Side chains at the interface between a minibinder and YjhB

The target is the ADP-ribose pyrophosphatase YjhB, a NUDIX family protein from Bacillota.

Target sequence: MDYIKVMRELIGDRPLLLVGTIVIAFKDDMILLQKRADIGVWGYPGGYMEIGETTEESAKREFKEETGLIANDIKLYGAFAGENRHYTYPNGHEVYCTDIVYTCFDFSQSDNAHDDEVTEVKWFPLNNLPKNIASSQKDIIEKFILEYRK

Starting binder sequence: GKEREELLEKVRKILSKMPKNENVFDEAFGSAEALVEENPNDTLKELAEKVVKLMEAHDKYAEEEFGGDGAEAMLEDLRKLAASQ

Co-folded model of the target and the binder:
Amino acid sequence: MDYIKVMRELIGDRPLLLVGTIVIAFKDDMILLQKRADIGVWGYPGGYMEIGETTEESAKREFKEETGLIANDIKLYGAFAGENRHYTYPNGHEVYCTDIVYTCFDFSQSDNAHDDEVTEVKWFPLNNLPKNIASSQKDIIEKFILEYRK
Amino acid sequence: GKEREELLEKVRKILSKMPKNENVFDEAFGSAEALVEENPNDTLKELAEKVVKLMEAHDKYAEEEFGGDGAEAMLEDLRKLAASQ
């Protein structure tokens, strides 16, 4: 069942409110980002919660699916919402995403190779981040860097 | 070069016709800038054709993930731009 498509049909052109989960994976002054090959935009590993999941379950599931890594110990970092996560598409449909963000410093390889031809996954030094990061995730990255450096 | 910057400015103007949401615009245009930079040996026509496909992917992503659509006028303008190269 495509939850988002069903909800859009039910609510018409009213704004859609979604909950996403994100993992900031960090090691050696680097963060892990992913790029969707088809649209060329970088962002944190993450996705939308499925019905019945906790936010921790969602974050770990999406992280493993997208990166092939297992997040062994995640800690709640924050929740990000509001106009900075507001998208208006050309047909006038609006989406507001609430992102529940975790940090992770301890991860391991999955037992199975993950086919990631659809997405590219790469570690970036904090002082050399890619230019085309999703606009709604720039404030999360900036906050993390500021707090990490104290 | 200068001609690539002029192409990107034309793309920027077409994309600026989107609704007043900077997140959608910034992501779309930023990906076009990266595409041009990553293909230094492509002709202007090849770049413009790739930009059309890129923007079609953005439109498909919005439709599949959020039920959004309605970019057809913008895509047609981009196709005309590519044909003129």
């Amino acid at each position: 069942m495509d939850y988002i498509k069903v909800m859009r049909e039910l609510i018409g052109d009213r704004p859609l409110l979604l909950v996403g989960t994100i993992v900031i994976a960090f090691k050696d002054d680097m963060i892990l980002l992913q790029k969707r090959a088809d649209i060329g935009v970088w962002g944190y590993p993450g996705g939308y919660m499925e019905i019945g999941e906790t936010t921790e379950e969602s974050a770990k599931r999406e992280f493993k699916e997208e990166t092939g890594l297992i997040a062994n110990d995640i800690k709640l970092y924050g929740a990000f919402a509001g106009e900075n996560r507001h998208y208006t598409y050309p047909n006038g449909h609006e989406v507001y995403c609430t992102d529940i963000v975790y940090t992770c410093f301890d991860f391991s390889q999955s037992d199975n190779a993950h086919d990631d031809e659809v997405t590219e996954v790469k570690w970036f030094p904090l002082n050399n981040l890619p230019k085309n990061i999703a606009s709604s995730q720039k404030d999360i990255i900036e906050k993390f860097i500021l707090e990490y450096r104290k | 070069g200068k001609e690539r910057e002029e192409l990107l400015e034309k793309v920027r103007k077409i994309l600026s016709k989107m609704p007043k949401n900077e997140n959608v615009f910034d992501e779309a245009f930023g990906s076009a800038e990266a595409l041009v930079e990553e293909n230094p040996n492509d002709t202007l026509k090849e770049l413009a054709e790739k930009v059309v496909k890129l923007m079609e992917a953005h439109d498909k992503y919005a439709e599949e993930e959020f039920g959004g659509d309605g970019a057809e006028a913008m895509l047609e303008d981009l196709r005309k731009l590519a044909a003129s190269q």

None of these binders has been made or tested, so every structure and every effect on binding is a prediction.

Should the binder carry tryptophan in place of Phe66 and methionine in place of Gly70, its predicted affinity holds about steady. Phe66, in helix 3, lies against the target's Leu18, Tyr48, Tyr89 and Val95. Tryptophan trades Leu18 for the target's Tyr87 and hydrogen bonds to Tyr48, while its backbone bonds to the target's Arg8. Met70, in the following loop, only grazes the target. Contacts lost elsewhere may offset the gains. The starting design remains the parent, the best design so far, on which the next mutant is built.

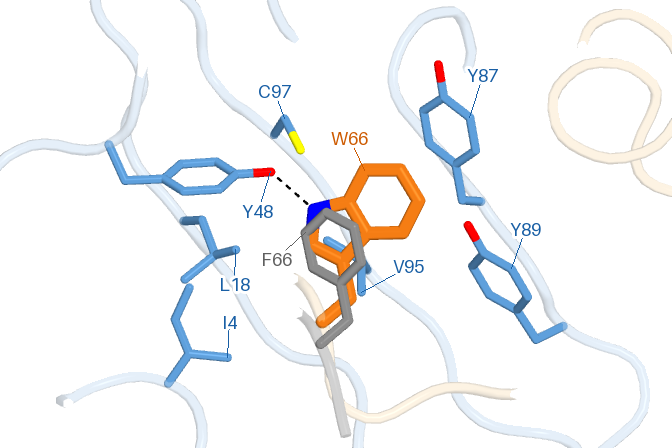
Tryptophan (orange) in place of Phe66 (gray), with target residues in blue, including Leu18, Tyr48, Tyr87 and Tyr89. Dashes in these pictures mark polar contacts in a single prediction; some don't hold up in repeat predictions, and the text doesn't count them.

If serine is put in place of Asn21 and asparagine in place of Glu27, the binder is predicted to bind better. In the loop before helix 2, residue 21 shifts its hydrogen bonding from the backbone of the target's His86 to that of Thr88. Within helix 2, Asn27 keeps the bond to the target's Ser135 backbone but gives up the glutamate's contacts with Val41, Tyr87 and Ala134. A neutral amide may cost less to shield from water than a carboxylate, though this pair alone cannot show which mutation helps. Both pass into the new parent.

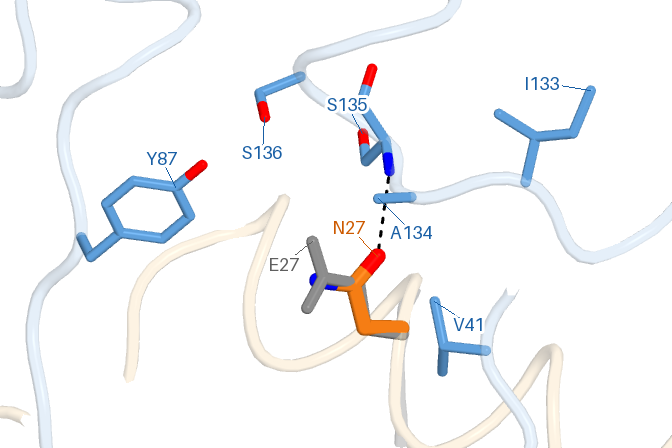
Asparagine in place of Glu27, near the target's Val41, Tyr87, Ala134 and Ser135.

It seems from the prediction that histidine in place of Phe66 is favorable to binding. Histidine leaves the target's Leu18, nestles among Tyr48, Tyr87, Tyr89 and Val95, and hydrogen bonds to Tyr48 and Tyr89, with its backbone reaching Arg8. Tryptophan makes most of these contacts too, so the advantage may lie in the bond to Tyr89, or in how a smaller polar ring fits among tyrosine hydroxyls. His66 is carried forward.

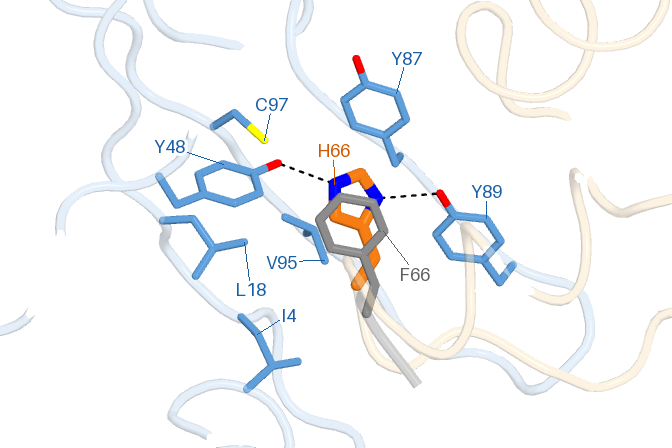
Histidine in place of Phe66, among the target's Tyr48, Tyr87, Tyr89 and Val95.

The predicted effect of valine in place of Ala62, together with phenylalanine in place of Asp69, is negative. Val62, in helix 3, rests on the target's Tyr89 as alanine does. Phe69, in the loop beyond, keeps the backbone hydrogen bond with the target's Asn91 but leans on Tyr89 and Pro90, while the binder's Ser31 loses touch with the target's Gly40. Added bulk at either position may disturb how the binder sits. The parent is unchanged.

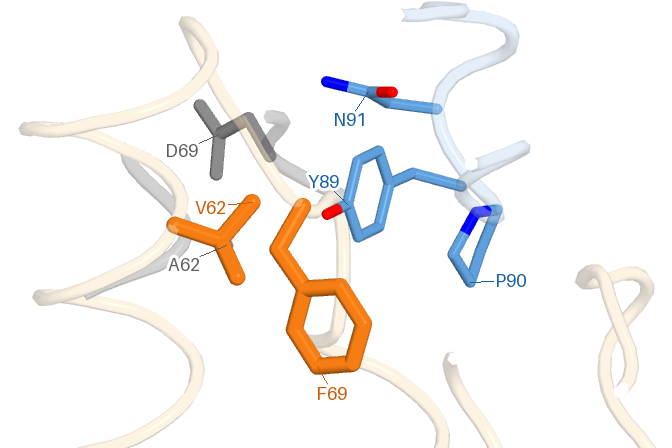
Phenylalanine in place of Asp69 and valine in place of Ala62, with the target's Tyr89, Pro90 and Asn91.

What glutamate in place of Ser31 does to predicted binding is weaken it greatly. Ser31, in helix 2, sits directly against the target's Gly40. The mutant cannot be placed reliably on the target, so there are no new contacts to read. A glycine lets its neighbors approach closely, and there is probably little room here for a long, charged side chain. Ser31 stays.

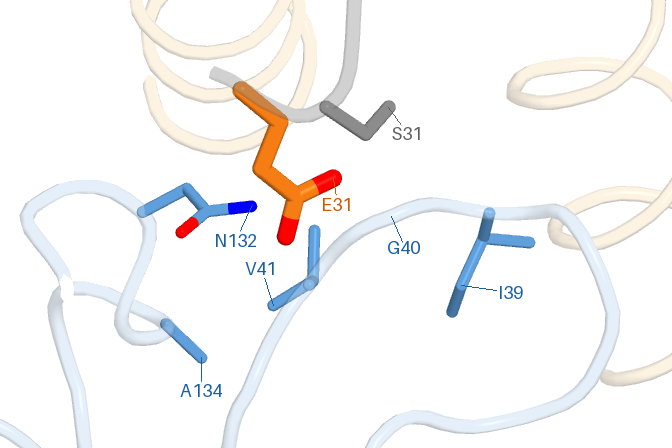
Glutamate in place of Ser31, with the target's Ile39, Gly40 and Val41.

Should the binder carry glycine in place of Asp69, its predicted affinity rises sharply. The aspartate's packing against the target's Asn91 disappears, but the hydrogen bond between their backbones survives. The neighboring binder backbone also gains bonds, from Gly67 to the target's Arg8 and from Gly68 to Asn91. Glycine can adopt backbone angles that other residues find costly, which may let this loop settle against the target. This mutant becomes the parent.

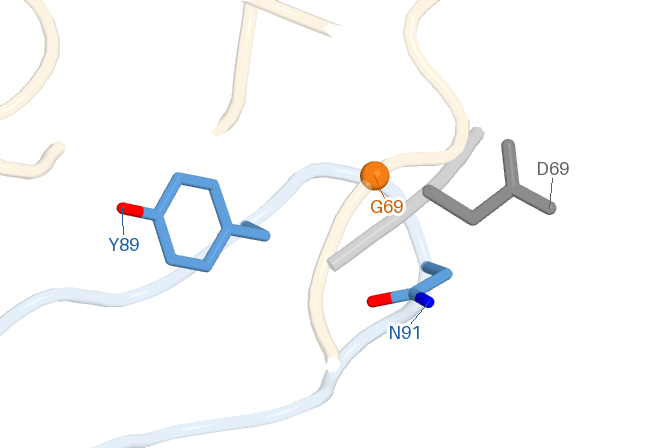
Glycine in place of Asp69, beside the target's Tyr89 and Asn91.

If lysine is put in place of Asn23, the binder is expected to bind worse. Early in helix 2, Asn23 hydrogen bonds to the target's Ser135 and to the backbone of its Asn84 and His86. Lysine still lies along this surface but exchanges those bonds for one to the target's Glu83 backbone, and the binder's Asp26 loses its bond to Ser135. A short amide that both donates and accepts hydrogen bonds appears to suit this site better than a long amine. The parent keeps Asn23.

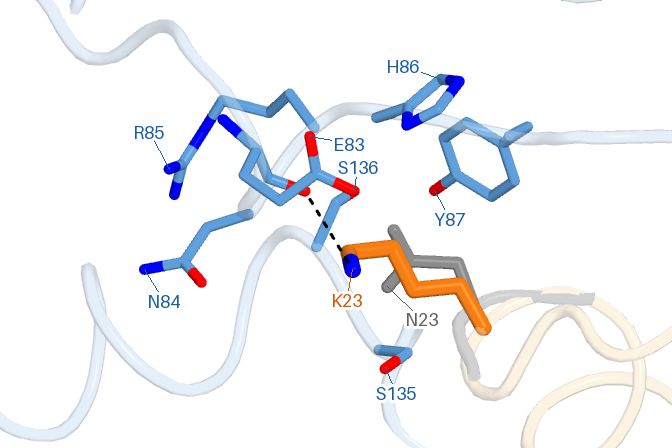
Lysine in place of Asn23, with the target's Glu83, Asn84, His86 and Ser135.

It seems that lysine in place of Ser21 is unfavorable to modelled binding. Lysine forms a salt bridge with the target's Glu83 and touches His86 and Thr88, but the serine's hydrogen bond to the Thr88 backbone is gone, as is the bond from the binder's Gly67 to the target's Arg8. Water competes well with surface salt bridges, so the new pairing may not repay these losses. Ser21 is retained.

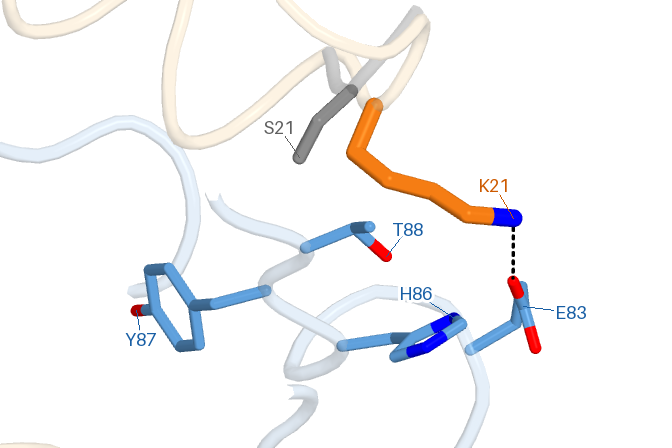
Lysine in place of Ser21, with the target's Glu83, His86 and Thr88.

The computed effect of serine in place of Glu22, along with valine in place of His58, is strongly negative. Glu22, in helix 2, hardly meets the target, whereas serine hydrogen bonds to the target's backbone at Glu83, Asn84 and His86. In helix 3, Val58 still touches the target's Ile39 but cannot make the histidine's bond to its backbone. That loss is a plausible cause, although the two mutations are not separated here. Neither is kept.

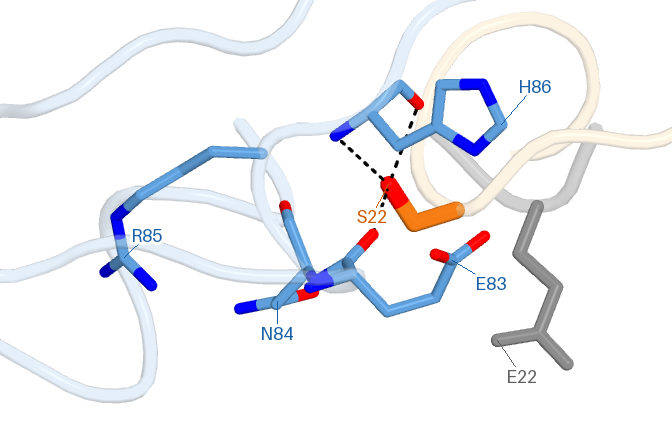
Serine in place of Glu22, alongside the target's Glu83, Asn84, Arg85 and His86.

What methionine in place of Pro19 and valine in place of Ala57 do to predicted binding is weaken it. Pro19, in the loop after helix 1, rests on the target's Pro90, while methionine finds no lasting contact. Val57, in helix 3, keeps the alanine's contact with the target's Asp38 and adds Ile39. The binder's Asp26 also loses its bond to the target's Ser135. Either lost loop packing or crowding on the helix could be responsible, and the parent stands.

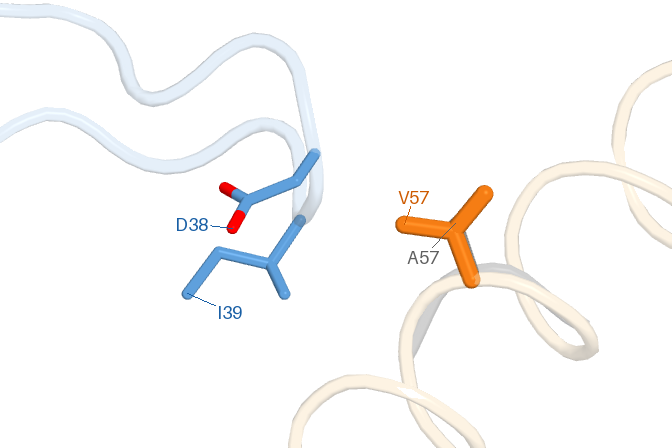
Valine in place of Ala57, next to the target's Asp38 and Ile39.

Should the binder carry asparagine in place of Ser21, restoring the starting residue, its predicted affinity stays about the same. The hydrogen bond moves from the target's Thr88 backbone back to that of His86, and either partner seems to serve. This suggests that Asn27 accounts for the earlier gain from mutating positions 21 and 27 together, though the parent has changed since. Serine remains.

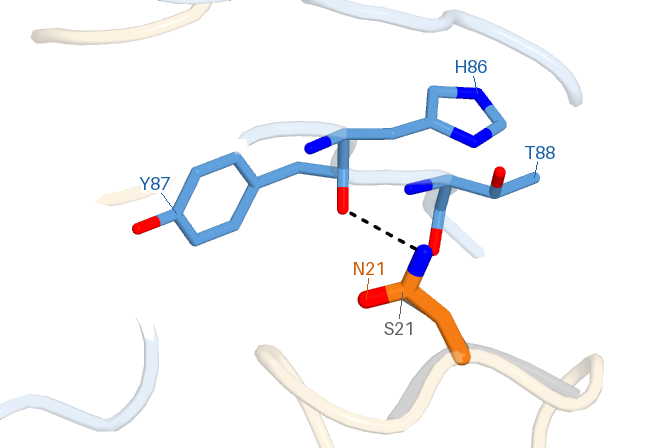
Asparagine in place of Ser21, with the target's His86, Tyr87 and Thr88.

If aspartate is put in place of Leu54 and leucine in place of Gly69, the binder is predicted to bind far worse. In the parent, Leu54 of helix 3 makes a hydrophobic contact with the target's Ile39, and Gly69 pairs with the backbone of the target's Asn91. No dependable bound structure emerges for the mutant. A charge beside isoleucine and a bulky residue in the glycine loop could each do harm, and both are discarded.

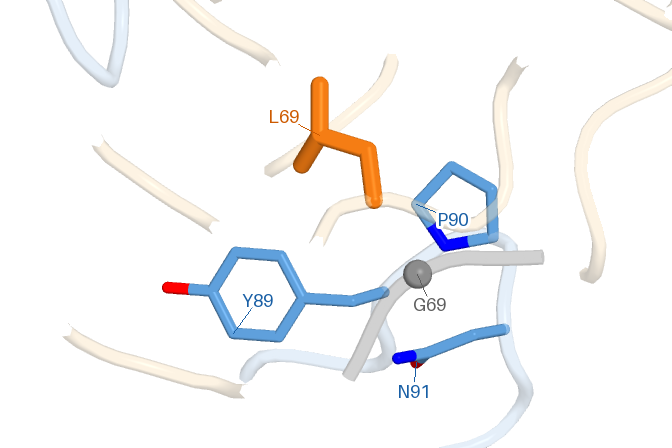
Leucine in place of Gly69, with the target's Tyr89, Pro90 and Asn91.

It seems that aspartate in place of Ser21, combined with asparagine in place of Gly30, is of little consequence for predicted binding. Like serine, Asp21 hydrogen bonds to the target's Thr88 backbone. Asn30, in helix 2, lies against the target's Asn132, which glycine scarcely reaches. The added contact brings no evident net benefit, and the parent is unchanged.

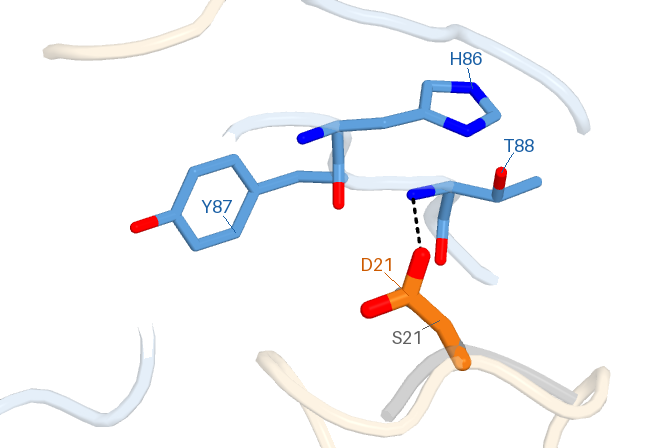
Aspartate in place of Ser21, near the target's His86, Tyr87 and Thr88.

The predicted effect of methionine in place of His58 is strongly negative. Methionine still touches the target's Ile39, and its backbone bonds with that of the target's Asp38, but the histidine's bond to the Ile39 backbone is lost. The binder's Leu54 also parts from Ile39, and its Asp26 from the target's Ser135. Valine and methionine both supply packing without the side-chain hydrogen bond, which suggests that this bond helps position helix 3. His58 stays.

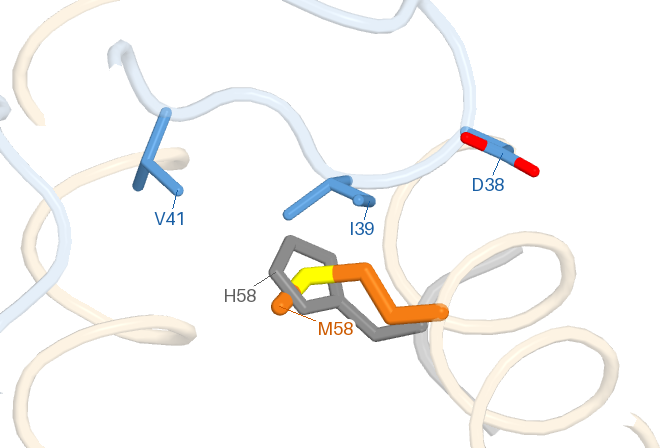
Methionine in place of His58, with the target's Asp38, Ile39 and Val41.

What histidine in place of Met18 and leucine in place of Pro19 do to predicted binding is strengthen it. Both old residues, where helix 1 runs into a loop, touch the target's Pro90. Leu19 maintains that contact while His18 only brushes it, and in helix 3 the binder's Glu65 gains a salt bridge with the target's Arg36. The local contacts do not explain the improvement, and neither mutation can be credited alone. Both enter the parent.

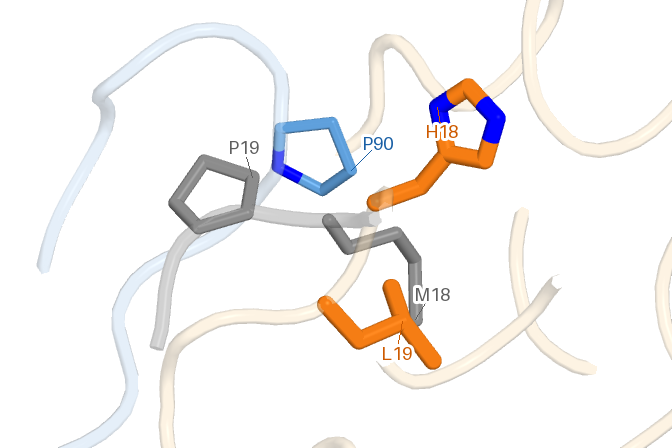
Leucine in place of Pro19 and histidine in place of Met18 near the target's Pro90, with the old binder laid onto the new pose.

Should the binder carry leucine in place of Gly69, this time alone, its predicted affinity falls steeply. Leucine keeps the backbone pairing with the target's Asn91 and even adds contact with it. However, the binder's Gly68 loses its bond to Asn91, and Glu65 loses its salt bridge with the target's Arg36. As with aspartate and phenylalanine, a side chain here probably hinders the loop's preferred shape. Gly69 is retained.

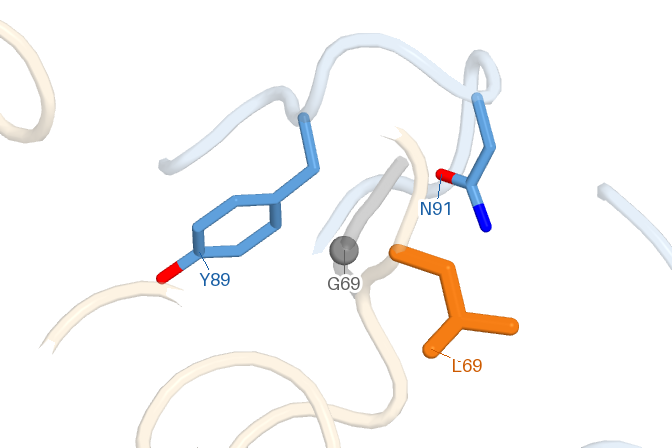
Leucine in place of Gly69, beside the target's Tyr89 and Asn91.

If phenylalanine is put in place of Tyr61, the binder is expected to bind about equally well. From helix 3, either ring lies against the target's Arg36 and Ile39, so the hydroxyl appears to contribute little. The parent keeps Tyr61.

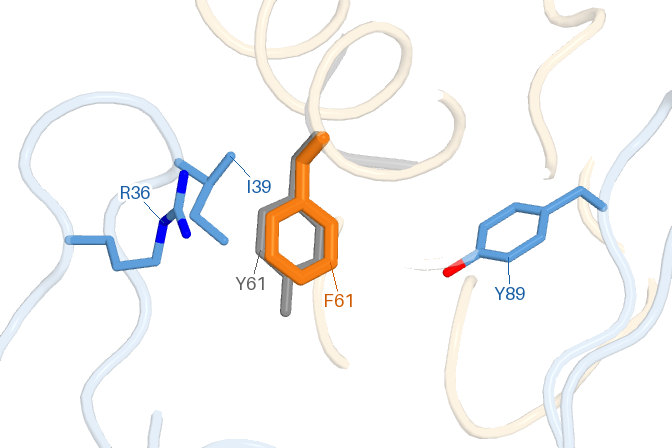
Phenylalanine in place of Tyr61, with the target's Arg36, Ile39 and Tyr89.

The best design of the series differs from the start by His18, Leu19, Ser21, Asn27, His66 and Gly69. Its interface is modelled with confidence, and it is predicted to bind far better than the starting design.

Final binder sequence: GKEREELLEKVRKILSKHLKSENVFDNAFGSAEALVEENPNDTLKELAEKVVKLMEAHDKYAEEEHGGGGAEAMLEDLRKLAASQ

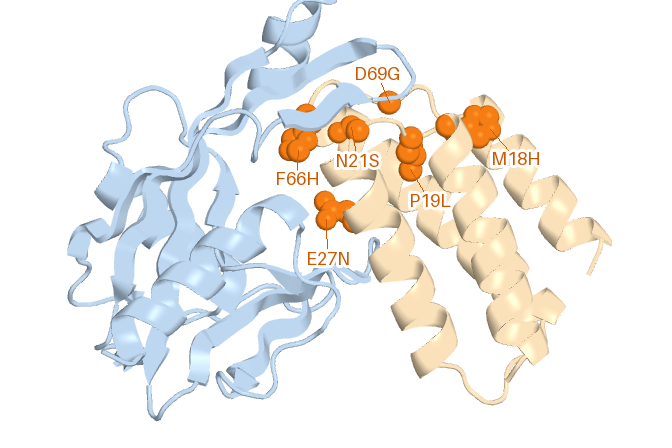
The whole final complex, with the target in pale blue, the binder in pale orange and the side chains that differ from the start as orange spheres.

Against this target, the predictions favor compact polar side chains that make well-placed hydrogen bonds, often to the target's backbone. In helix 3 of the binder, that means histidine at 58 for the target's Ile39 and histidine at 66 for its Tyr48 and Tyr89. Around helix 2, it means asparagine at 23 and probably at 27, with serine, asparagine or aspartate at 21. Nonpolar packing accompanies these bonds: the binder's Leu54 and an aromatic ring at 61 meet the target's Ile39, and the binder's Leu19, favored together with His18, meets the target's Pro90.

The predictions also favor keeping the binder small where it approaches the target's backbone, with serine at 31 and glycine at 69. They disfavor glutamate at 31, bulk at 69, lysine at 21 or 23, and nonpolar replacements for His58, even when such a mutation brings new contacts of its own.